# Side-chain substitutions in a minibinder for a Lachnospiraceae DUF3848 protein

The binder covered a helical surface of its target, a DUF3848 domain-containing protein from Lachnospiraceae. Leucine, isoleucine and valine made up much of this patch, alongside glutamines and several charged residues.

Target sequence: MEEKIQSLYQKLRDISALYLIYRMQNNVEQVKKIIPEIQEFVLWFLDENRFGVEEELYQGMCQNIIVILDDILQAMEQEDIVLLHDAVAYGLMEYLQLFVEEEQEEGTDDNL

Starting binder, 76 residues: SSKFVKEVVEFIEELAEESPMFALAVIIMLLLYLFIAEGDDDDDDDDDDEEEKEEIKELKKVLRKMVKEVKKKYLN

Co-folded model of the target and the binder:
Amino acid sequence: MEEKIQSLYQKLRDISALYLIYRMQNNVEQVKKIIPEIQEFVLWFLDENRFGVEEELYQGMCQNIIVILDDILQAMEQEDIVLLHDAVAYGLMEYLQLFVEEEQEEGTDDNL
Amino acid sequence: SSKFVKEVVEFIEELAEESPMFALAVIIMLLLYLFIAEGDDDDDDDDDDEEEKEEIKELKKVLRKMVKEVKKKYLN
């Protein structure tokens, strides 16, 4: 599952960058191709508390992910490229990032 | 036929009794599946396709209704 999450994260990051940097307006079409992968991740997350966090926090994450999935549905039905970008970049990708072990950036000497 | 729609509804209702969260996710995912399946459909067959399209439309309506009901139970 972890490899699938990394692959999905990279695909969504590329779609988001094409929207923001290259001003491409086809994110609905691109996300449509990867909906099955998005659904697999969501089902996987909802099936178990993968991080073992406190149950209240996990339930809040589950609610949030369901709202994100609903927003993606709305955005795709309405062809709302702005809503879709927001749901992906500021919603779904933040949850995917919890499971992605990419190269770390410098200087997180924030606290100990 | 509405037989298929009825079977889907009964499955979701049974799931919602056990886990409203999972039921809500399944309903939204079914709507997404129906959306992406229709978006690629440019072939036109006449009469036989019309009945299948009508069944899909009915399923969509029922699922949207169920989303509203399950949301009230799950999100209070």

The binder's second helix lay across the patch, with M21 and F22 near target L46, I28 and M29 against target L69, and F35 against target M76. From the third helix, R64 and K71 formed salt bridges with target E77 and D70, respectively, while Y74 and L75 rested on target Q63.

Structures and binding effects alike were computed, with a model's assessment of the interface standing in for measurement. Each variant was built on the best design so far, called the baseline, and compared with it. Residues belong to the binder unless marked as the target's.

## L to F at position 75

Substituting F for L at position 75 ranked higher than the starting design. Leucine, near the end of the third helix, had touched only target Q63. Phenylalanine kept that contact and also reached target V67, so the larger ring probably buried more nonpolar surface. This variant became the baseline.

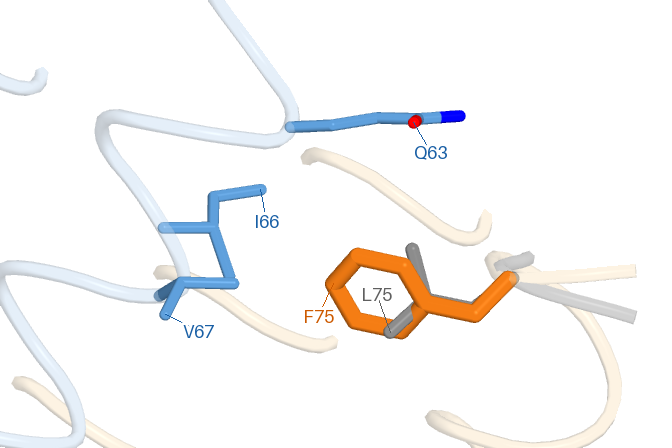
L to F at position 75, with the old side chain in gray, the new one in orange and target Q63, I66 and V67 in blue. Each close-up shows one of several predicted models, with close polar atoms joined by dashes; the text counts only contacts that most of the models share.

## Y to H at position 33 and G to R at position 39

The variant combining Y to H at position 33 with G to R at position 39 ranked far lower. Both original residues sat in the second helix, where Y33 grazed target Q39 and G39 grazed target K32. Arginine might have been repelled by that lysine, but the variant could not be placed reliably on the target, leaving the cause unresolved.

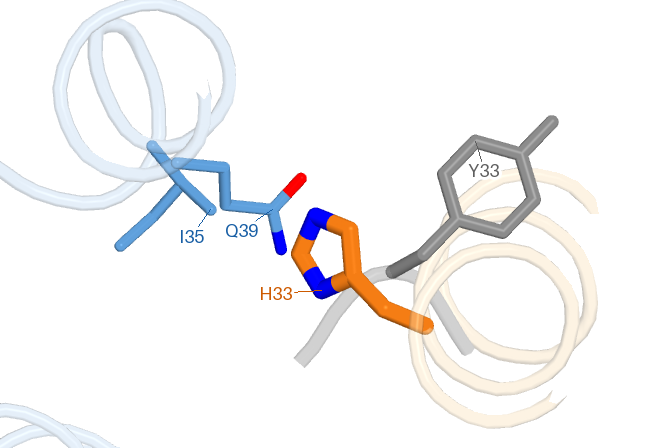
Y to H at position 33, overlaid on the baseline's pose beside target I35 and Q39.

## M to S at position 29 and K to N at position 71

A lower rank followed M to S at position 29 and K to N at position 71. Serine preserved the backbone hydrogen bond and contact with target Q39, but lost methionine's reach to target V42, L43 and L69. Neutral asparagine gave up the salt bridge to target D70, and contacts also shifted at M21, Y74 and F75. Lost hydrophobic packing, lost charge pairing or both could have been responsible.

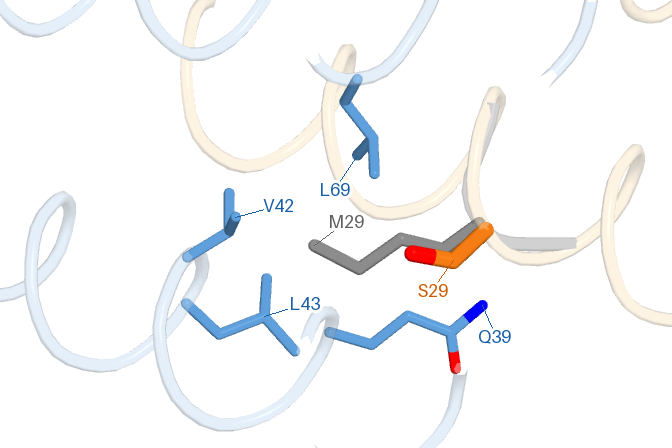
M to S at position 29, with target Q39, V42, L43 and L69.

## E to D at position 38

Changing E to D at position 38 left the rank about the same, and the baseline was kept. Neither acidic side chain made a lasting contact with the target, which probably explains why shortening this second-helix residue mattered so little.

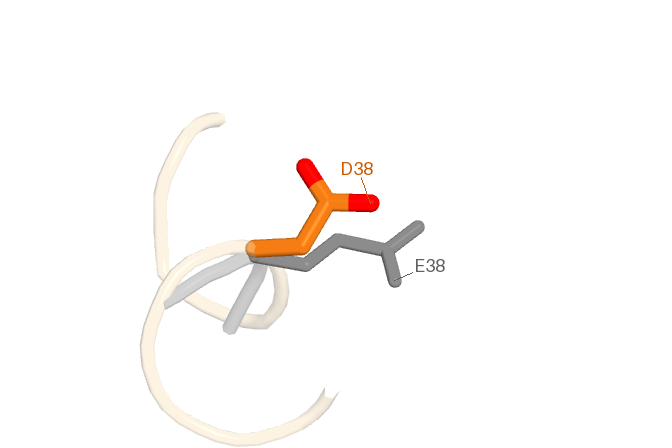
E to D at position 38, with no target residue near enough to be drawn.

## L to I at position 24 and R to V at position 64

Together, L to I at position 24 and R to V at position 64 ranked lower. Isoleucine still met target I66, as leucine had, but valine could not replace arginine's salt bridge with target E77. M21, Y74 and F75 also shed contacts. The missing charge was a plausible cause, although isoleucine's branching near the backbone may also have disturbed the fit.

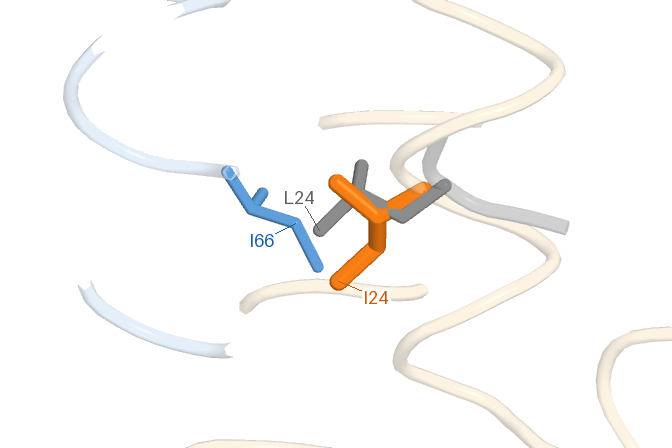
L to I at position 24, beside target I66.

## L to M at position 32 and Y to T at position 33

With L to M at position 32 and Y to T at position 33, the design ranked higher. Leucine had lain against target I35, L69 and L73, and the longer, more flexible methionine extended this to target I72 and M76. Position 33 only brushed target Q39 before and after. The contacts pointed to methionine filling a hydrophobic hollow, though this pair alone could not establish that. Both substitutions entered the baseline.

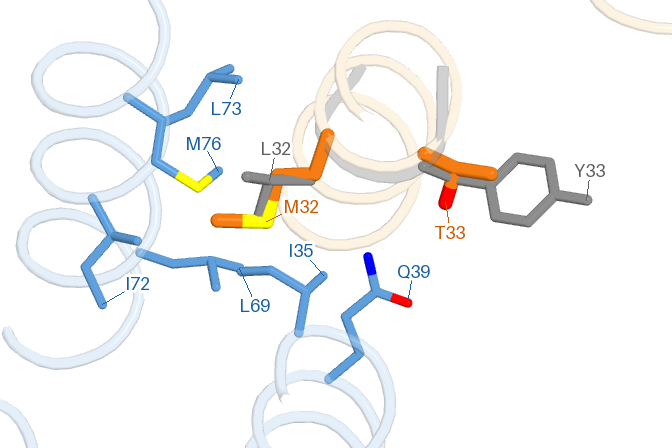
L to M at position 32 and Y to T at position 33, with target I35, Q39, L69, I72, L73 and M76.

## I to Y at position 36

The I to Y substitution at position 36 ranked lower. Isoleucine had rested on target I35, whereas tyrosine lay against target K32. The bulky ring seemed to trade a compact hydrophobic contact for a less useful one with a flexible, charged residue.

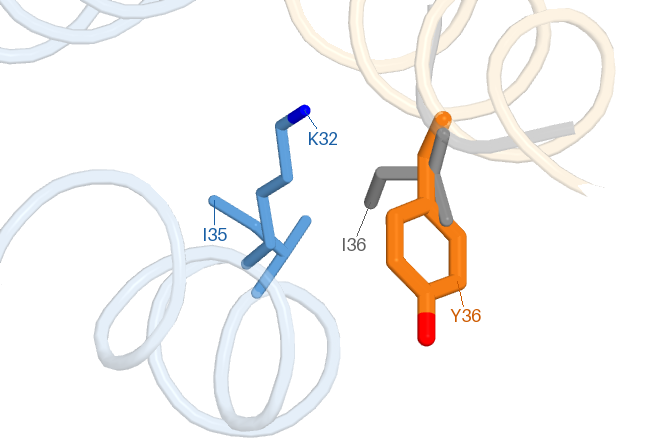
I to Y at position 36, beside target K32 and I35.

## K to R at position 71 and F to P at position 75

Pairing K to R at position 71 with F to P at position 75 gave a far lower rank. The baseline had linked K71 to target D70 and F75 to target Q63 and V67, but no dependable bound arrangement emerged for the variant. Arginine conserves the charge, while proline removes the aromatic ring and disrupts helical hydrogen bonding. Proline was therefore the likelier cause, though it was not tested alone.

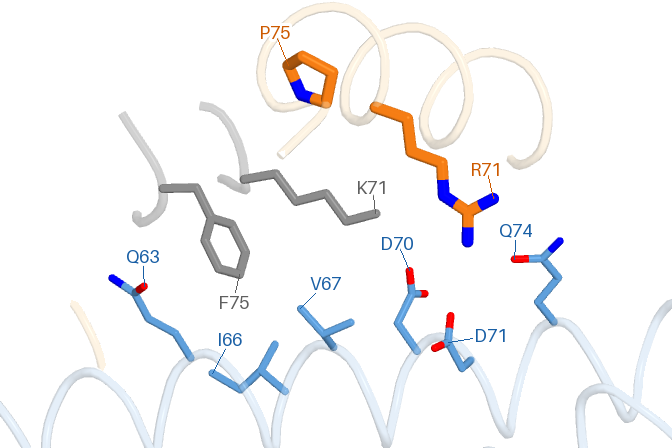
K to R at position 71 and F to P at position 75, overlaid on the baseline's pose near target Q63, I66, V67 and D70.

## A to F at position 25 and L to Y at position 31

The design ranked far lower with A to F at position 25 and L to Y at position 31. Alanine had scarcely reached target L46 and L69, while phenylalanine pressed against target V42, L43, L46 and I66. Tyrosine retained leucine's contact with target L73 and added a hydrogen bond to target E77.

Despite these gains, M21 lost target L46, F22 lost target L43 and M29 lost target V42. The ring at position 25 may have wedged into the interface and displaced its neighbors.

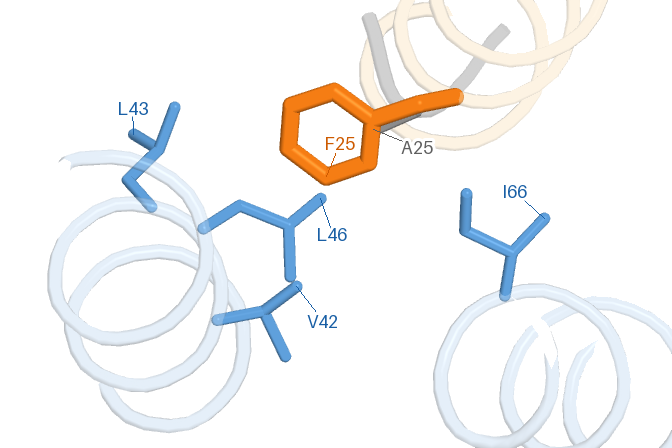
A to F at position 25, with target V42, L43, L46 and I66.

## L to F at position 31

On its own, L to F at position 31 ranked lower. Both side chains leaned on target L73, so the contacts did not explain the drop.

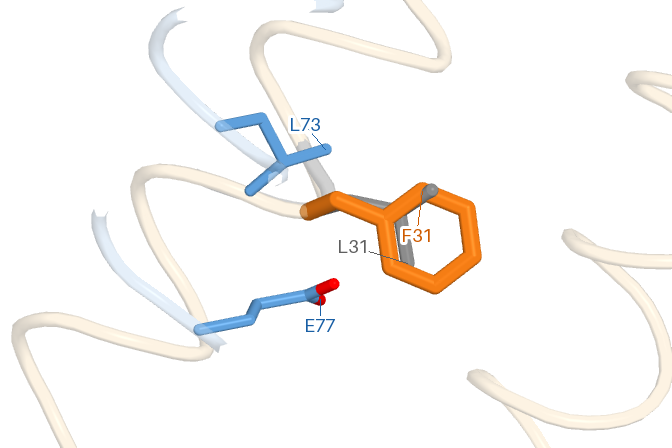
L to F at position 31, beside target L73 and E77.

## M to T at position 29

Changing M to T at position 29 lowered the rank. Like serine earlier, threonine kept the backbone hydrogen bond to target Q39 but fell short of target V42, L43 and L69. Y74 also lost a hydrogen bond to the backbone of target Q63. This single substitution strengthened the inference that position 29 needed a long nonpolar side chain.

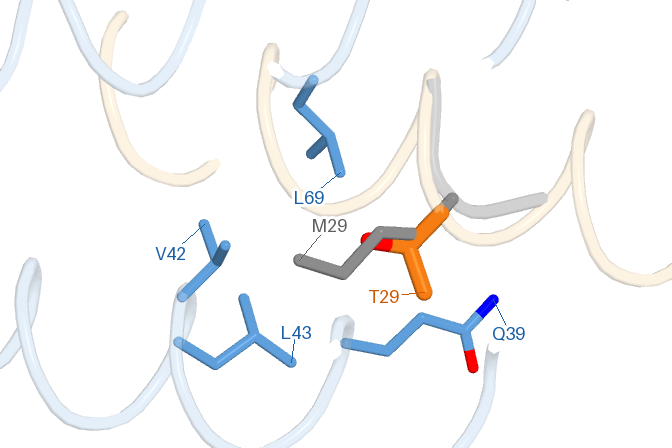
M to T at position 29, with target Q39, V42, L43 and L69.

## L to A at position 31 and F to M at position 75

The combination of L to A at position 31 and F to M at position 75 ranked far lower. Alanine kept only a trace of leucine's contact with target L73. Methionine still met target Q63 and V67, but neighboring Y74 lost its hold on target I66 and its hydrogen bond to the backbone of target Q63. Packing may thus have loosened along both helices.

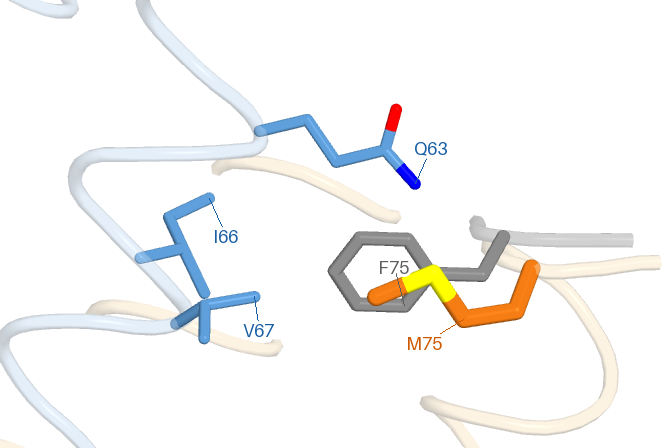
F to M at position 75, with target Q63, I66 and V67.

## L to R at position 31 and F to I at position 35

The variant carrying L to R at position 31 and F to I at position 35 ranked higher. Arginine kept the contact with target L73 and added a salt bridge to target E77. Its hydrocarbon stem and charged tip plausibly suited this border between nonpolar and acidic surface. Isoleucine retained phenylalanine's contacts with target M76 and E77 but let go of target K32. Neither substitution was tested separately, and both were carried forward.

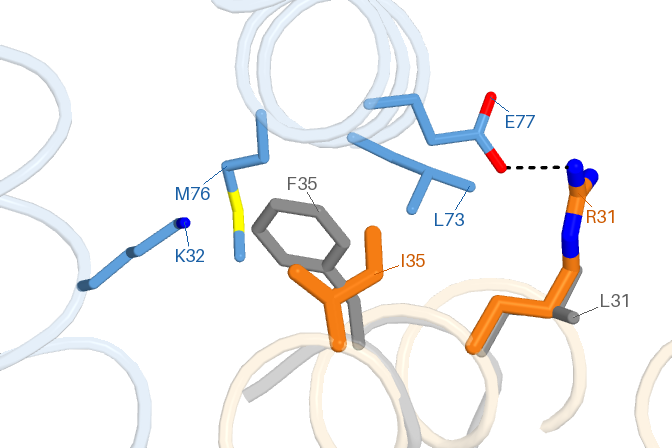
L to R at position 31 and F to I at position 35, with target K32, L73, M76 and E77.

## M to L at position 32

Reverting M to L at position 32 ranked lower. Leucine still touched target I35, L69, I72 and L73, but no longer reached target M76. Because T33 stayed in place, this variant isolated a benefit of methionine, probably arising from its longer reach.

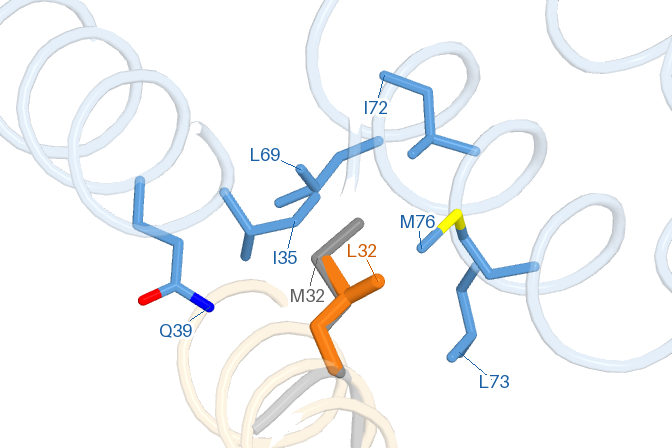
M to L at position 32, among target I35, L69, I72, L73 and M76.

## Y to H at position 74

A far lower rank resulted from Y to H at position 74. Tyrosine had covered target Q63 and I66, whereas the smaller, more polar histidine found no stable contact. F75 also lost target V67, and M21 lost target L46, suggesting that tyrosine helped seat this whole end of the interface.

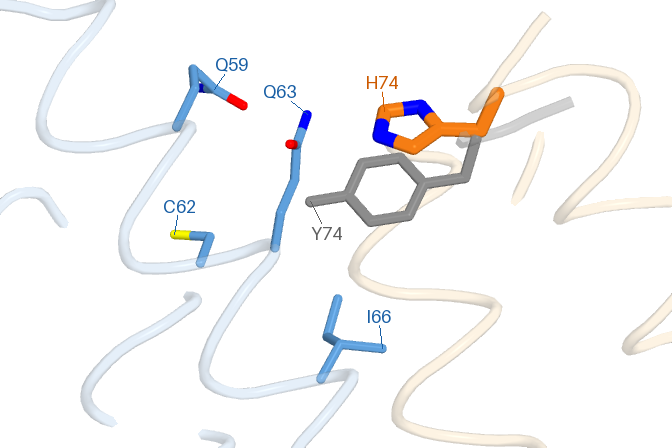
Y to H at position 74, with target Q59, C62, Q63 and I66.

## A to L at position 25

With A to L at position 25, the design ranked far lower. Where alanine had only skimmed the surface, leucine pushed against target L43 and L46. Some contacts formed further along the helix, but M21 lost target L46, I28 lost target L73 and M29 lost target L69. As with phenylalanine, extra bulk here appeared to disrupt the surrounding packing.

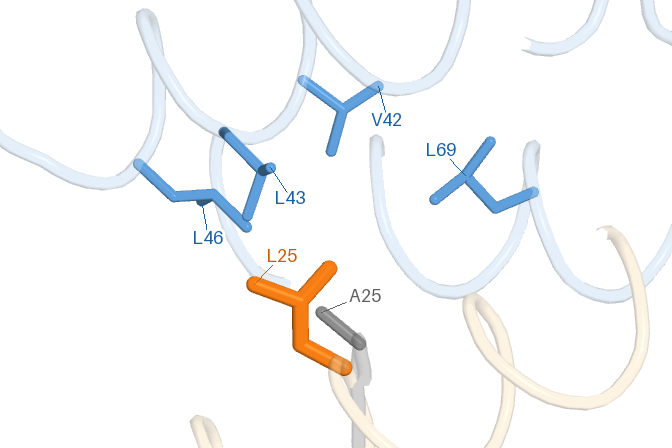
A to L at position 25, with target V42, L43, L46 and L69.

## M to L at position 32 and D to S at position 49

Combining M to L at position 32 with D to S at position 49 ranked lower. Leucine lost methionine's contacts with target I72 and M76, although I36 picked up target K32. Position 49, in the third helix, had no persistent target contact in either form. The result was consistent with the effect of leucine alone.

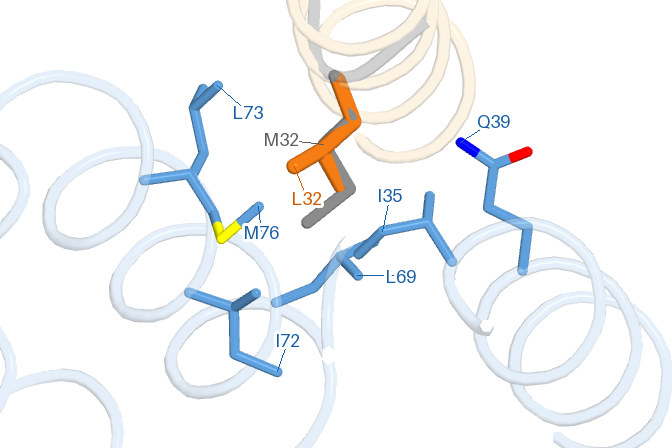
M to L at position 32, with target I35, Q39, L69, I72, L73 and M76.

## F to G at position 22 and M to L at position 32

The rank was far lower after F to G at position 22 and M to L at position 32. Glycine erased the ring's contacts with target L43, L46 and D47, and may also have made the helix less stable. Leucine again missed target I72 and M76. The drop exceeded that for leucine alone, implying that F22 made its own contribution.

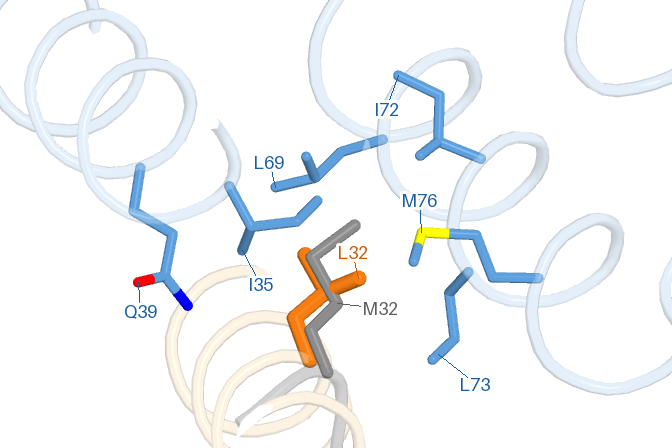
M to L at position 32, near target I35, L69, I72, L73 and M76.

## The final design and what the predictions favored

The best design ranked far higher than the start, and its interface was predicted with confidence. It carried L to R at position 31, L to M at position 32, Y to T at position 33, F to I at position 35 and L to F at position 75.

Final sequence: SSKFVKEVVEFIEELAEESPMFALAVIIMLRMTLIIAEGDDDDDDDDDDEEEKEEIKELKKVLRKMVKEVKKKYFN

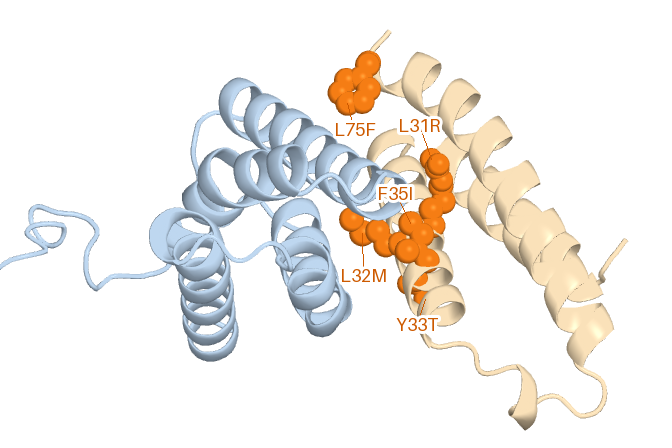
The final complex, with the target in pale blue, the binder in pale orange and side chains that differ from the start as orange spheres.

The predictions favored a hydrophobic face on the second helix, with M21, L24 and I28 covering target C62, I66 and L69. Long, flexible methionines suited position 29, against target V42, L43 and L69, and position 32, reaching target I72 and M76. Aromatic rings were favored at position 22, over target L43 and L46, and at positions 74 and 75, over target Q63, I66 and V67. Position 25 did best as a small alanine, and compact isoleucines occupied positions 35 and 36. At the acidic edge, the preferred design paired R31 and R64 with target E77, and K71 with target D70.

The predictions argued against bulk at position 25, short polar residues at 29, phenylalanine at 31, leucine at 32, tyrosine at 36 and histidine at 74. Paired substitutions also cautioned, less directly, against glycine at 22, proline at 75 and removing the positive charges at 64 or 71.